Replacements in a minibinder against an Escherichia coli glycosyltransferase

Target sequence: MNRYFARVNKEHRWELHIYGVGTCEEFLRDKINQYKLNNIKLMGCVDNIQLYYPKYSVFVFSSRFEGFGMVLLEAMECGLPCISFDCPTGPSEILGNGQYGILVENGNVTKFSAELADLMSDKEKKIKLSNISKTRAKEFHIDKIFSEWRKLIN

Starting binder sequence: MYYVFIKDEDGASVILAVDGPVELEEVEEDGRRYYVLRSLDGNPDLERLQEAVRRALERLRERR

Modelled complex:
């Protein structure tokens, strides 16, 4: 029944904007042209991607990326409300086991979709989590610095 | 790294960070065609995240 991205973008008021560059750029461009997908745009590489985070956006993340801490922290520094699956050694540390963002049982797509829809439709909750994200990003950076100092002293 | 912005006309968006090589793939199920971002290095989390986002957008449409 459901078409991913294309159904959402063709039948609903959603657009898909892709920022960045990589080895897949030509393939993505060729597919967009081949399928005549006018609601998907390749925006290219930009300076300071955080300037393009729309106000009231929601950041969706998964823990597969072992270097993900910088990506998640950068989004939080910009005040994005965050939602992620709760994977081992993943976002639970940064999000404080759900204190600073929404953590969903790993693999529970149904619960994830419900939580995301509720967040997207609740402006006050987005504002609250935005402020929490900014504060947590600063605290997390400080905690990491103290952890490194503790190793040097001990 | 690709940042994928799924934007609606009200200015709200969902931002998905995608690491590694991806492509846009046409998938046909139940006689319908749709397009997904597929990880070329086998990232199963990308598939789960995309499905969760798709379902969230469907829920929002039903509320309107």
């Amino acid at each position: 029944m459901n078409r991913y991205f294309a159904r959402v973008n063709k039948e609903h008021r959603w657009e898909l904007h892709i920022y960045g560059v990589g080895t897949c750029e030509e393939f993505l461009r060729d597919k967009i042209n081949q399928y005549k997908l006018n609601n998907i745009k390749l925006m290219g590489c930009v300076d300071n991607i955080q300037l393009y985070y729309p106000k009231y956006s929601v950041f969706v993340f998964s823990s597969r990326f072992e270097g993900f801490g910088m990506v998640l922290l950068e989004a939080m520094e910009c005040g994005l409300p965050c939602i992620s699956f709760d994977c081992p050694t993943g976002p639970s540390e940064i999000l404080g086991n759900g204190q600073y963002g929404i953590l969903v049982e790993n693999g529970n797509v149904t619960k994830f979709s419900a939580e995301l829809a509720d967040l997207m439709s609740d402006k006050e909750k987005k504002i609250k989590l935005s402020n929490i994200s900014k504060t947590r990003a600063k605290e997390f950076h400080i905690d990491k610095i103290f952890s490194e100092w503790r190793k040097l002293i001990n | 790294m690709y940042y994928v912005f799924i934007k609606d006309e009200d200015g709200a968006s969902v931002i998905l960070a995608v690491d590694g090589p991806v492509e846009l793939e046409e998938v046909e199920e139940d006689g319908r065609r749709y397009y997904v971002l597929r990880s070329l290095d086998g990232n199963p989390d990308l598939e789960r995240l995309q499905e969760a986002v798709r379902r969230a957008l469907e829920r929002l449409r039903e509320r309107r």

The binder has four strands and a helix. Its first strand pairs with target Glu15, His17 and Tyr19, and its second with target Val58 and Val60. Its helix lies against target Phe85 and the helical stretch from Val109 to Ser121. All structures and binding changes come from a prediction model's assessment of each variant, not from measurement. Each mutant is built on the best design so far, the incumbent. Residues are the binder's unless marked as the target's.

Mutant 1. With Ala56Leu+Glu58Asp in place, the target is predicted to be engaged far worse than by the incumbent. Helix residue Ala56 sits against target Ser113, Leu116 and Ala117, and Glu58 forms a salt bridge with target Arg7. The mutant has no reliable pose. Leucine may crowd the helices, or the shorter aspartate may miss the arginine.

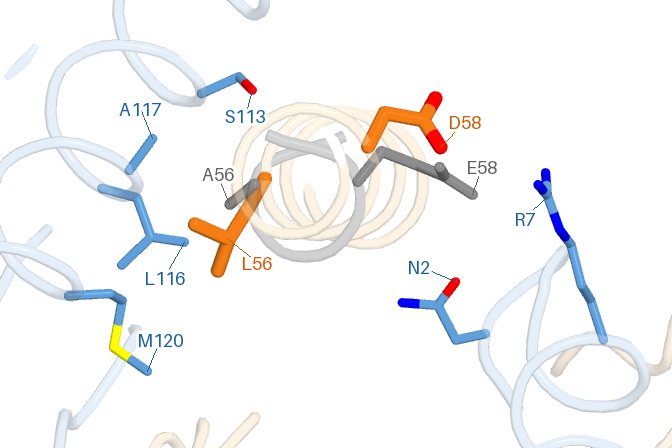
Ala56Leu+Glu58Asp near target Arg7, Ser113, Leu116 and Ala117, with old side chains gray, new ones orange and target residues blue. Dashes in these pictures mark polar contacts in a single prediction; the text follows the consensus of the predictions, so the two can differ.

Mutant 2. Relative to the incumbent, Val18Ile+Ala56Arg is predicted to bind much worse. Val18, on the second strand, has no lasting target contact, and no convincing complex emerges. Both mutants that enlarge Ala56 fare badly, suggesting a tight space, though neither isolates that replacement.

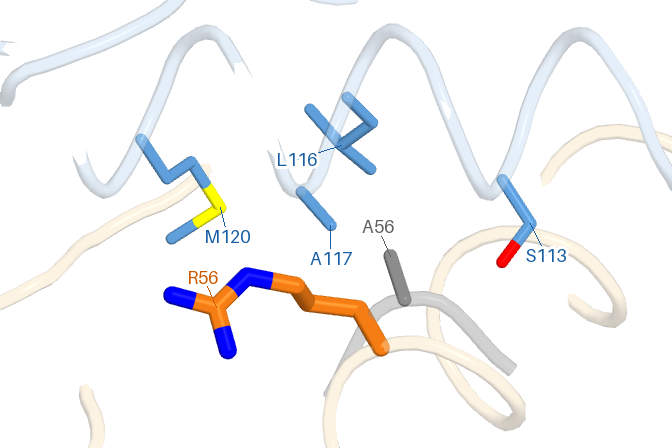
Ala56Arg beside target Ser113, Leu116, Ala117 and Met120.

Mutant 3. Upon Glu51Asp+Arg59Ile, the modelled complex forms about as readily. On the helix, Asp51 still touches target Val109. Ile59 keeps target Ala117 but gives up the arginine's contact with target Ala114 and hydrogen bond to target Ser113. That bond seems dispensable. The starting design remains the incumbent.

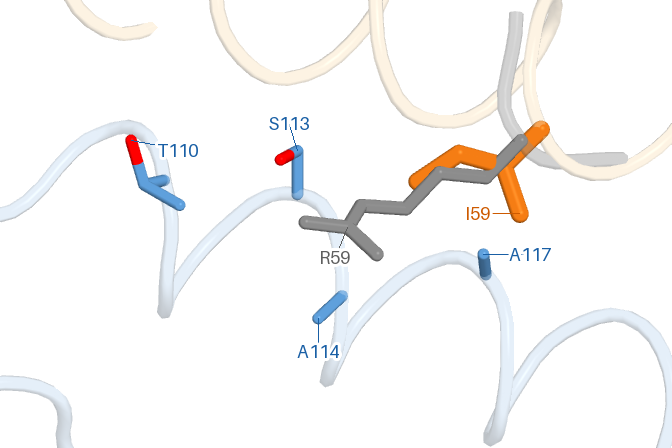
Arg59Ile beside target Ser113, Ala114 and Ala117.

Mutant 4. With Ile15Val+Ala17Pro, the binder is expected to bind more tightly. On the second strand, Val15 loses target Ser57 but keeps target Tyr53, Phe59 and both backbone pairings. Where Ala17 touches only target Phe59, proline also reaches target Phe68 and Val71. Its ring plausibly fills a hydrophobic recess, although the two effects cannot be separated. This becomes the incumbent.

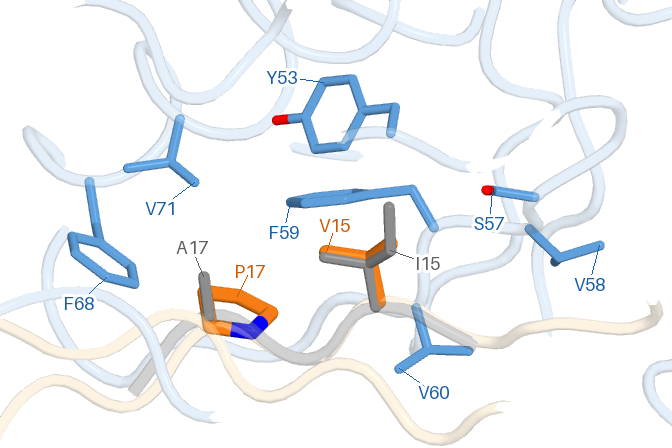
Ile15Val+Ala17Pro among target Tyr53, Phe59, Phe68 and Val71.

Mutant 5. It would seem that Met1Val+Ser39Val lowers predicted affinity. Terminal Met1 bonds to the backbone of target Val21 and rests on target Phe68 and Val71; valine keeps only Phe68, perhaps because it is shorter. On the fourth strand, position 39 loses a marginal contact with target Asn2. Neither replacement is kept.

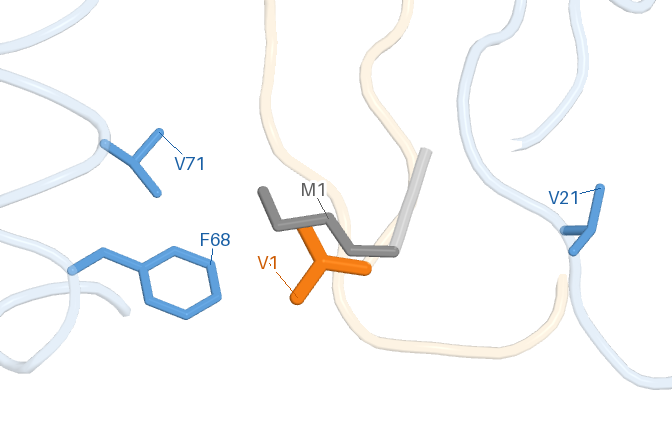
Met1Val near target Val21, Phe68 and Val71.

Mutant 6. With Met1Phe+Val4Phe in place, the target is predicted to be engaged about as well as by the incumbent. Phe1 loses target Phe68 but preserves target Val71 and the backbone bond. On the first strand, Phe4 adds target Phe5 and Ile18 to the valine's contact with target Leu16. Losses around Asp45 may offset this extra packing. The incumbent stands.

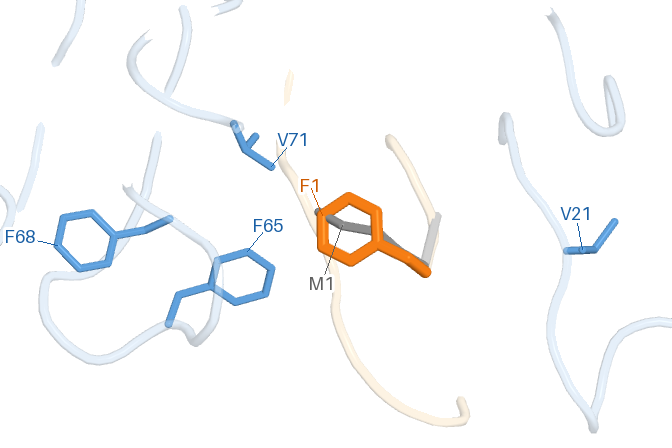
Met1Phe near target Val21, Phe68 and Val71.

Mutant 7. Relative to the incumbent, Tyr2Lys+Leu37Glu is predicted to bind far worse. Tyr2 nestles among target Ile18, Gly20, Val21, Gly22 and Leu28 and bonds to the backbone of target Gly22 and Glu25. Leu37, on the fourth strand, grazes target Phe5, Ala6 and Leu28. The mutant's placement is uncertain; charges likely suit these largely nonpolar surroundings poorly.

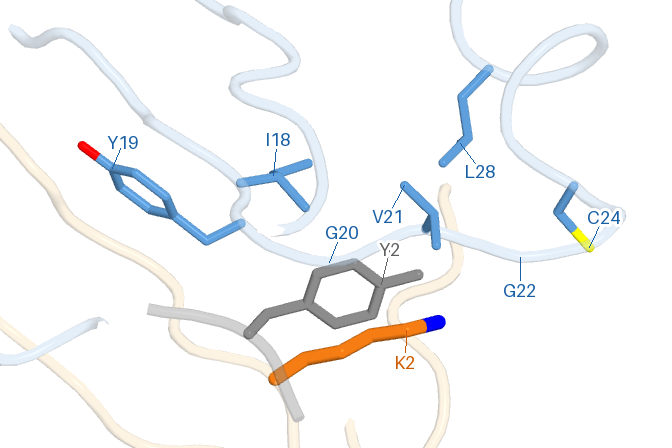
Tyr2Lys among target Ile18, Gly20, Val21, Gly22 and Leu28.

Mutant 8. Upon Leu24Lys+Ser39Gln, the modelled complex forms much less readily. Leu24, on the third strand, lies against target Lys31, while Ser39 only brushes target Asn2. Repulsion between the lysines is a possible cause, but there is no dependable pose to check.

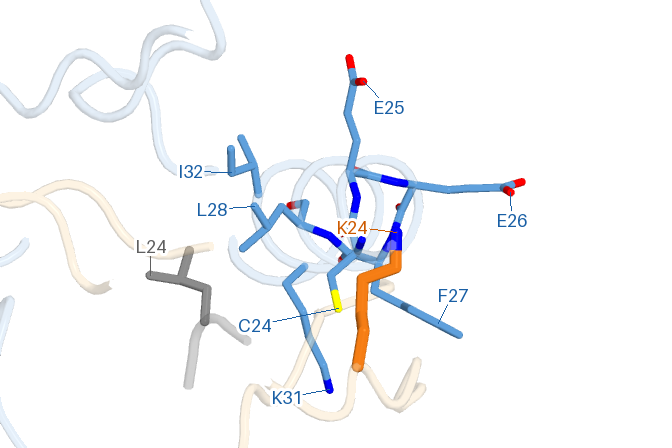
Leu24Lys laid onto the earlier design's pose, near target Leu28, Lys31 and Ile32.

Mutant 9. With Val22Phe+Val53Ile, the binder is expected to bind more tightly. On the third strand, Val22 touches target Leu28, and phenylalanine extends to target Ile18 as well. Helix residue Ile53 keeps target Val60 but loses target Leu116. Fuller hydrophobic packing at 22 is the likelier contributor, though it is not tested alone. This is the new incumbent.

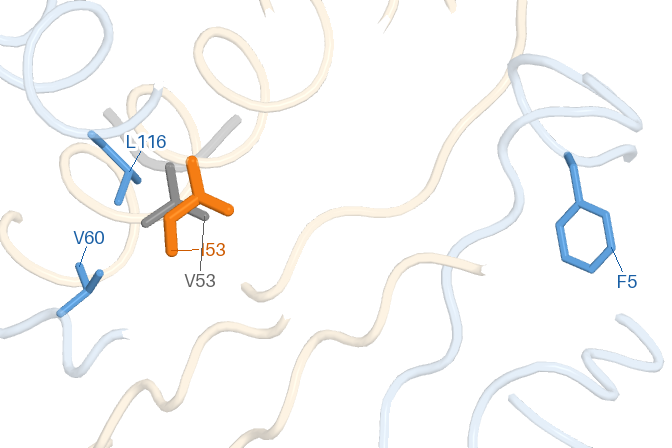
Val53Ile near target Phe5, Val60 and Leu116.

Mutant 10. It would seem that Ser13Ala+Asn43Asp leaves predicted affinity far lower. On the second strand, Ala13 retains the backbone bond to target Val58 but loses the serine's contacts with target Pro54 and Ser57. Loop residue 43 loses a faint contact with target Arg64. The hydroxyl may matter, but these modest changes do not fully explain the drop.

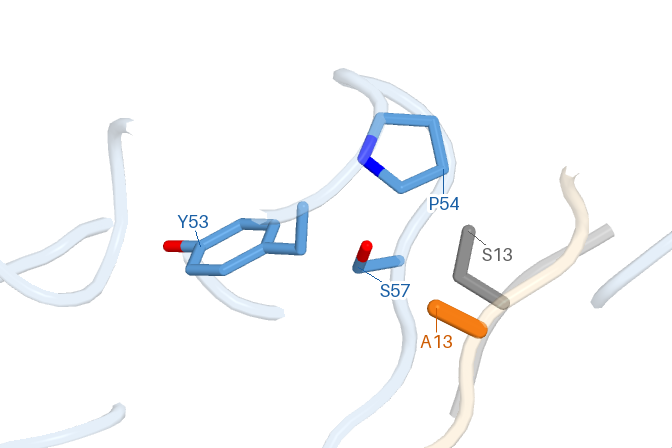
Ser13Ala near target Tyr53, Pro54 and Ser57.

Mutant 11. With Phe22Glu+Glu26Arg in place, the target is predicted to be engaged far worse than by the incumbent. Glu26, on the third strand, has no stable contact, whereas Phe22 covers target Ile18 and Leu28. No trustworthy pose results, plausibly because burying a carboxylate against those side chains is costly.

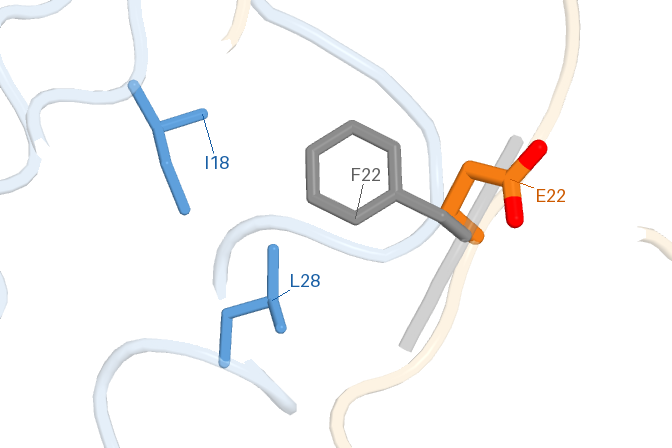
Phe22Glu beside target Ile18 and Leu28.

Mutant 12. Relative to the incumbent, Glu9Asp+Leu49Lys is predicted to bind about the same. Loop residue Asp9 still touches target Arg13 but loses the salt bridge and backbone bond. On the helix, Lys49 gives up target Phe61 and Phe112, keeps target Phe85, gains target Val60 and bonds to the backbone of target Ser62. Its aliphatic stem may stand in for leucine, and new salt bridges from Asp19 and Asp41 to target Arg64 may compensate. The incumbent stays.

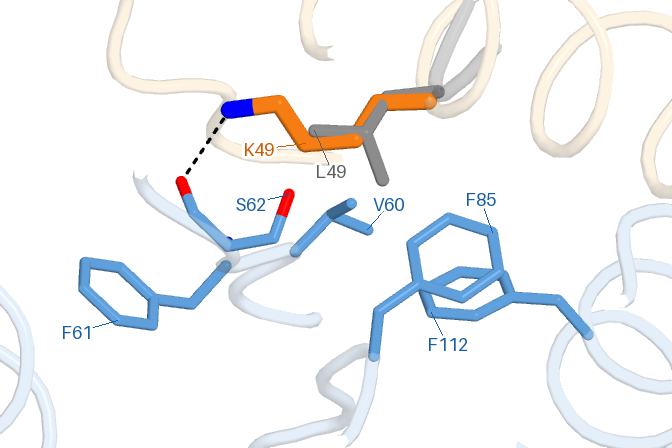
Leu49Lys among target Val60, Phe61, Ser62, Phe85 and Phe112.

Mutant 13. Upon Tyr3Leu+Lys7Thr, the modelled complex forms about as readily. Leu3 keeps target Ile49 but loses target Val71, and Thr7 sheds target His17 and Pro54. Their backbone bonds to target Tyr19 and Glu15 survive, suggesting that strand pairing matters more here than these side chains. Neither is carried forward.

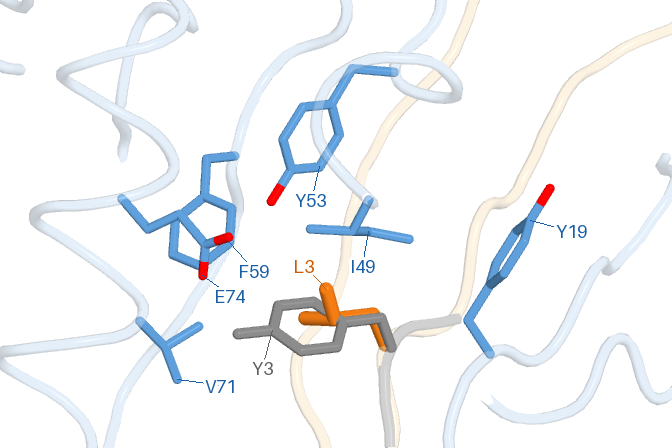
Tyr3Leu near target Tyr19, Ile49 and Val71.

Mutant 14. With Arg32Trp+Asn43Tyr, the binder is expected to bind about as tightly. On the fourth strand, tryptophan removes a positive charge near target Arg7 and meets target Val8 and Asn9. Tyr43 leans on target Arg64 and bonds to the backbone of target Ser62. Asp8 and Glu9 lose contacts, perhaps cancelling these gains. The incumbent is unchanged.

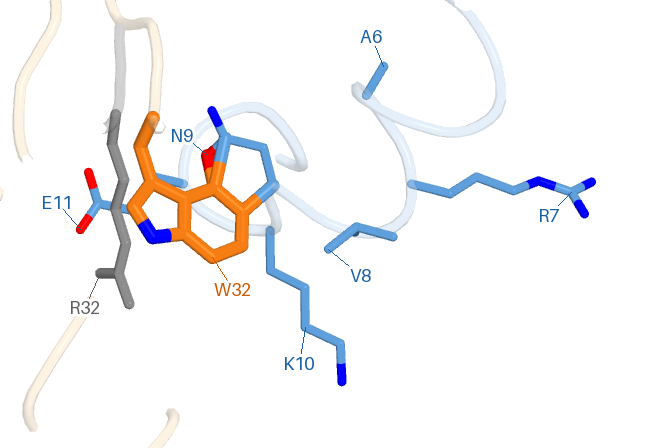
Arg32Trp near target Arg7, Val8 and Asn9.

Mutant 15. It would seem that Arg48His+Ala52Ile leaves predicted affinity much lower. Arg48 touches target Val109 and lies near the like charge of target Arg64, and Ala52 faces target Phe112. The complex cannot be placed with confidence. Ala52 is one helical turn from Ala56, and a branched side chain may similarly push the helices apart.

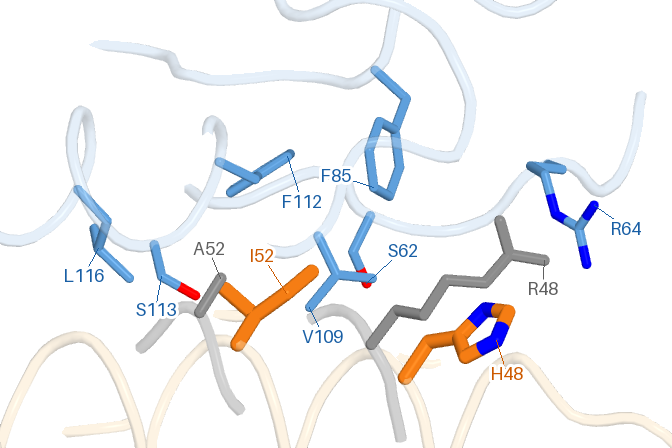
Arg48His+Ala52Ile near target Arg64, Val109 and Phe112.

Mutant 16. With Ser13Ala+Phe22Val in place, the target is predicted to be engaged far worse than by the incumbent. Ala13 keeps target Pro54 but again loses target Ser57. Val22 loses target Ile18 and only skims target Cys24 and Leu28. Two large drops now share Ser13Ala, which points to the serine, although the smaller residue at 22 may contribute.

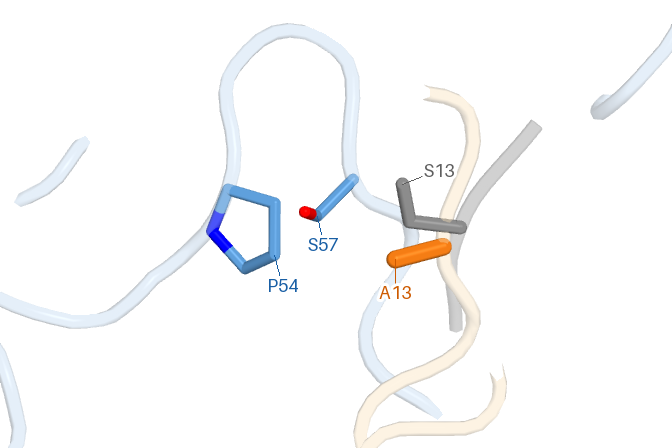
Ser13Ala beside target Pro54 and Ser57.

Mutant 17. Relative to the incumbent, Glu23Met+Tyr35Leu is predicted to bind better. On the third strand, Met23 grazes target Leu28, as the glutamate does, and also target Lys31. On the fourth, Leu35 keeps the tyrosine's contact with target Leu37, adds target Ile40 and forms backbone bonds with target Phe5 and Ala6. The smaller side chain may let the strands pair, though the credit cannot be divided. Both replacements are kept.

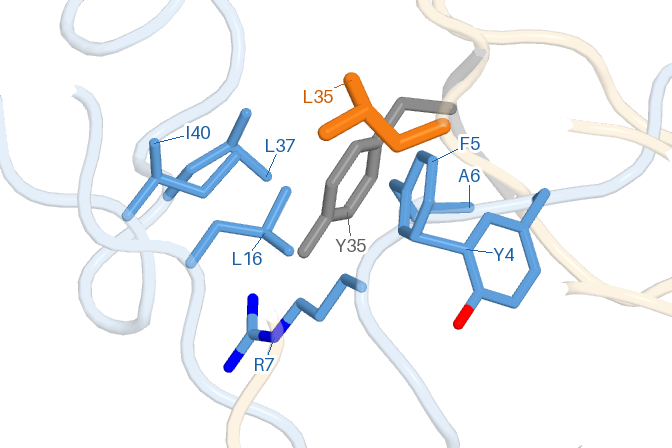
Tyr35Leu among target Phe5, Ala6, Leu37 and Ile40.

The best design carries Ile15Val+Ala17Pro+Val22Phe+Glu23Met+Tyr35Leu+Val53Ile. Its interface is modelled with confidence, and it is predicted to bind far better than the starting design.

Final binder sequence: MYYVFIKDEDGASVVLPVDGPFMLEEVEEDGRRYLVLRSLDGNPDLERLQEAIRRALERLRERR

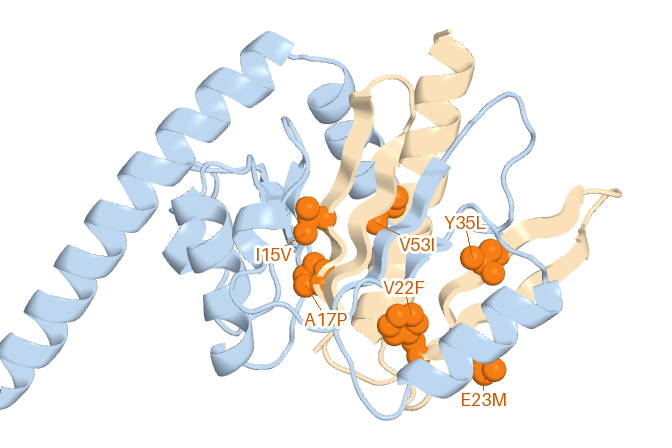
The final complex, with the target pale blue, the binder pale orange and side chains that differ from the start as orange spheres.

The predictions favor backbone pairing through binder positions 3, 5, 7, 13, 15 and 35, supported by hydrophobic packing. That means proline at 17 against target Phe59, Phe68 and Val71, aromatics at 2 and 22 around target Ile18, and leucine at 24 and 35 near target Ile40. They also favor serine at 13, a large nonpolar residue at 1, and alanine at 52 and 56, where the helices meet. Positions 3, 7, 49 and 59 appear more permissive. Because every mutant pairs two replacements, these preferences are inferences, but the predictions argue against charges at 2, 22, 24 and 37, bulk at 52 and 56, and removal of the Ser13 hydroxyl.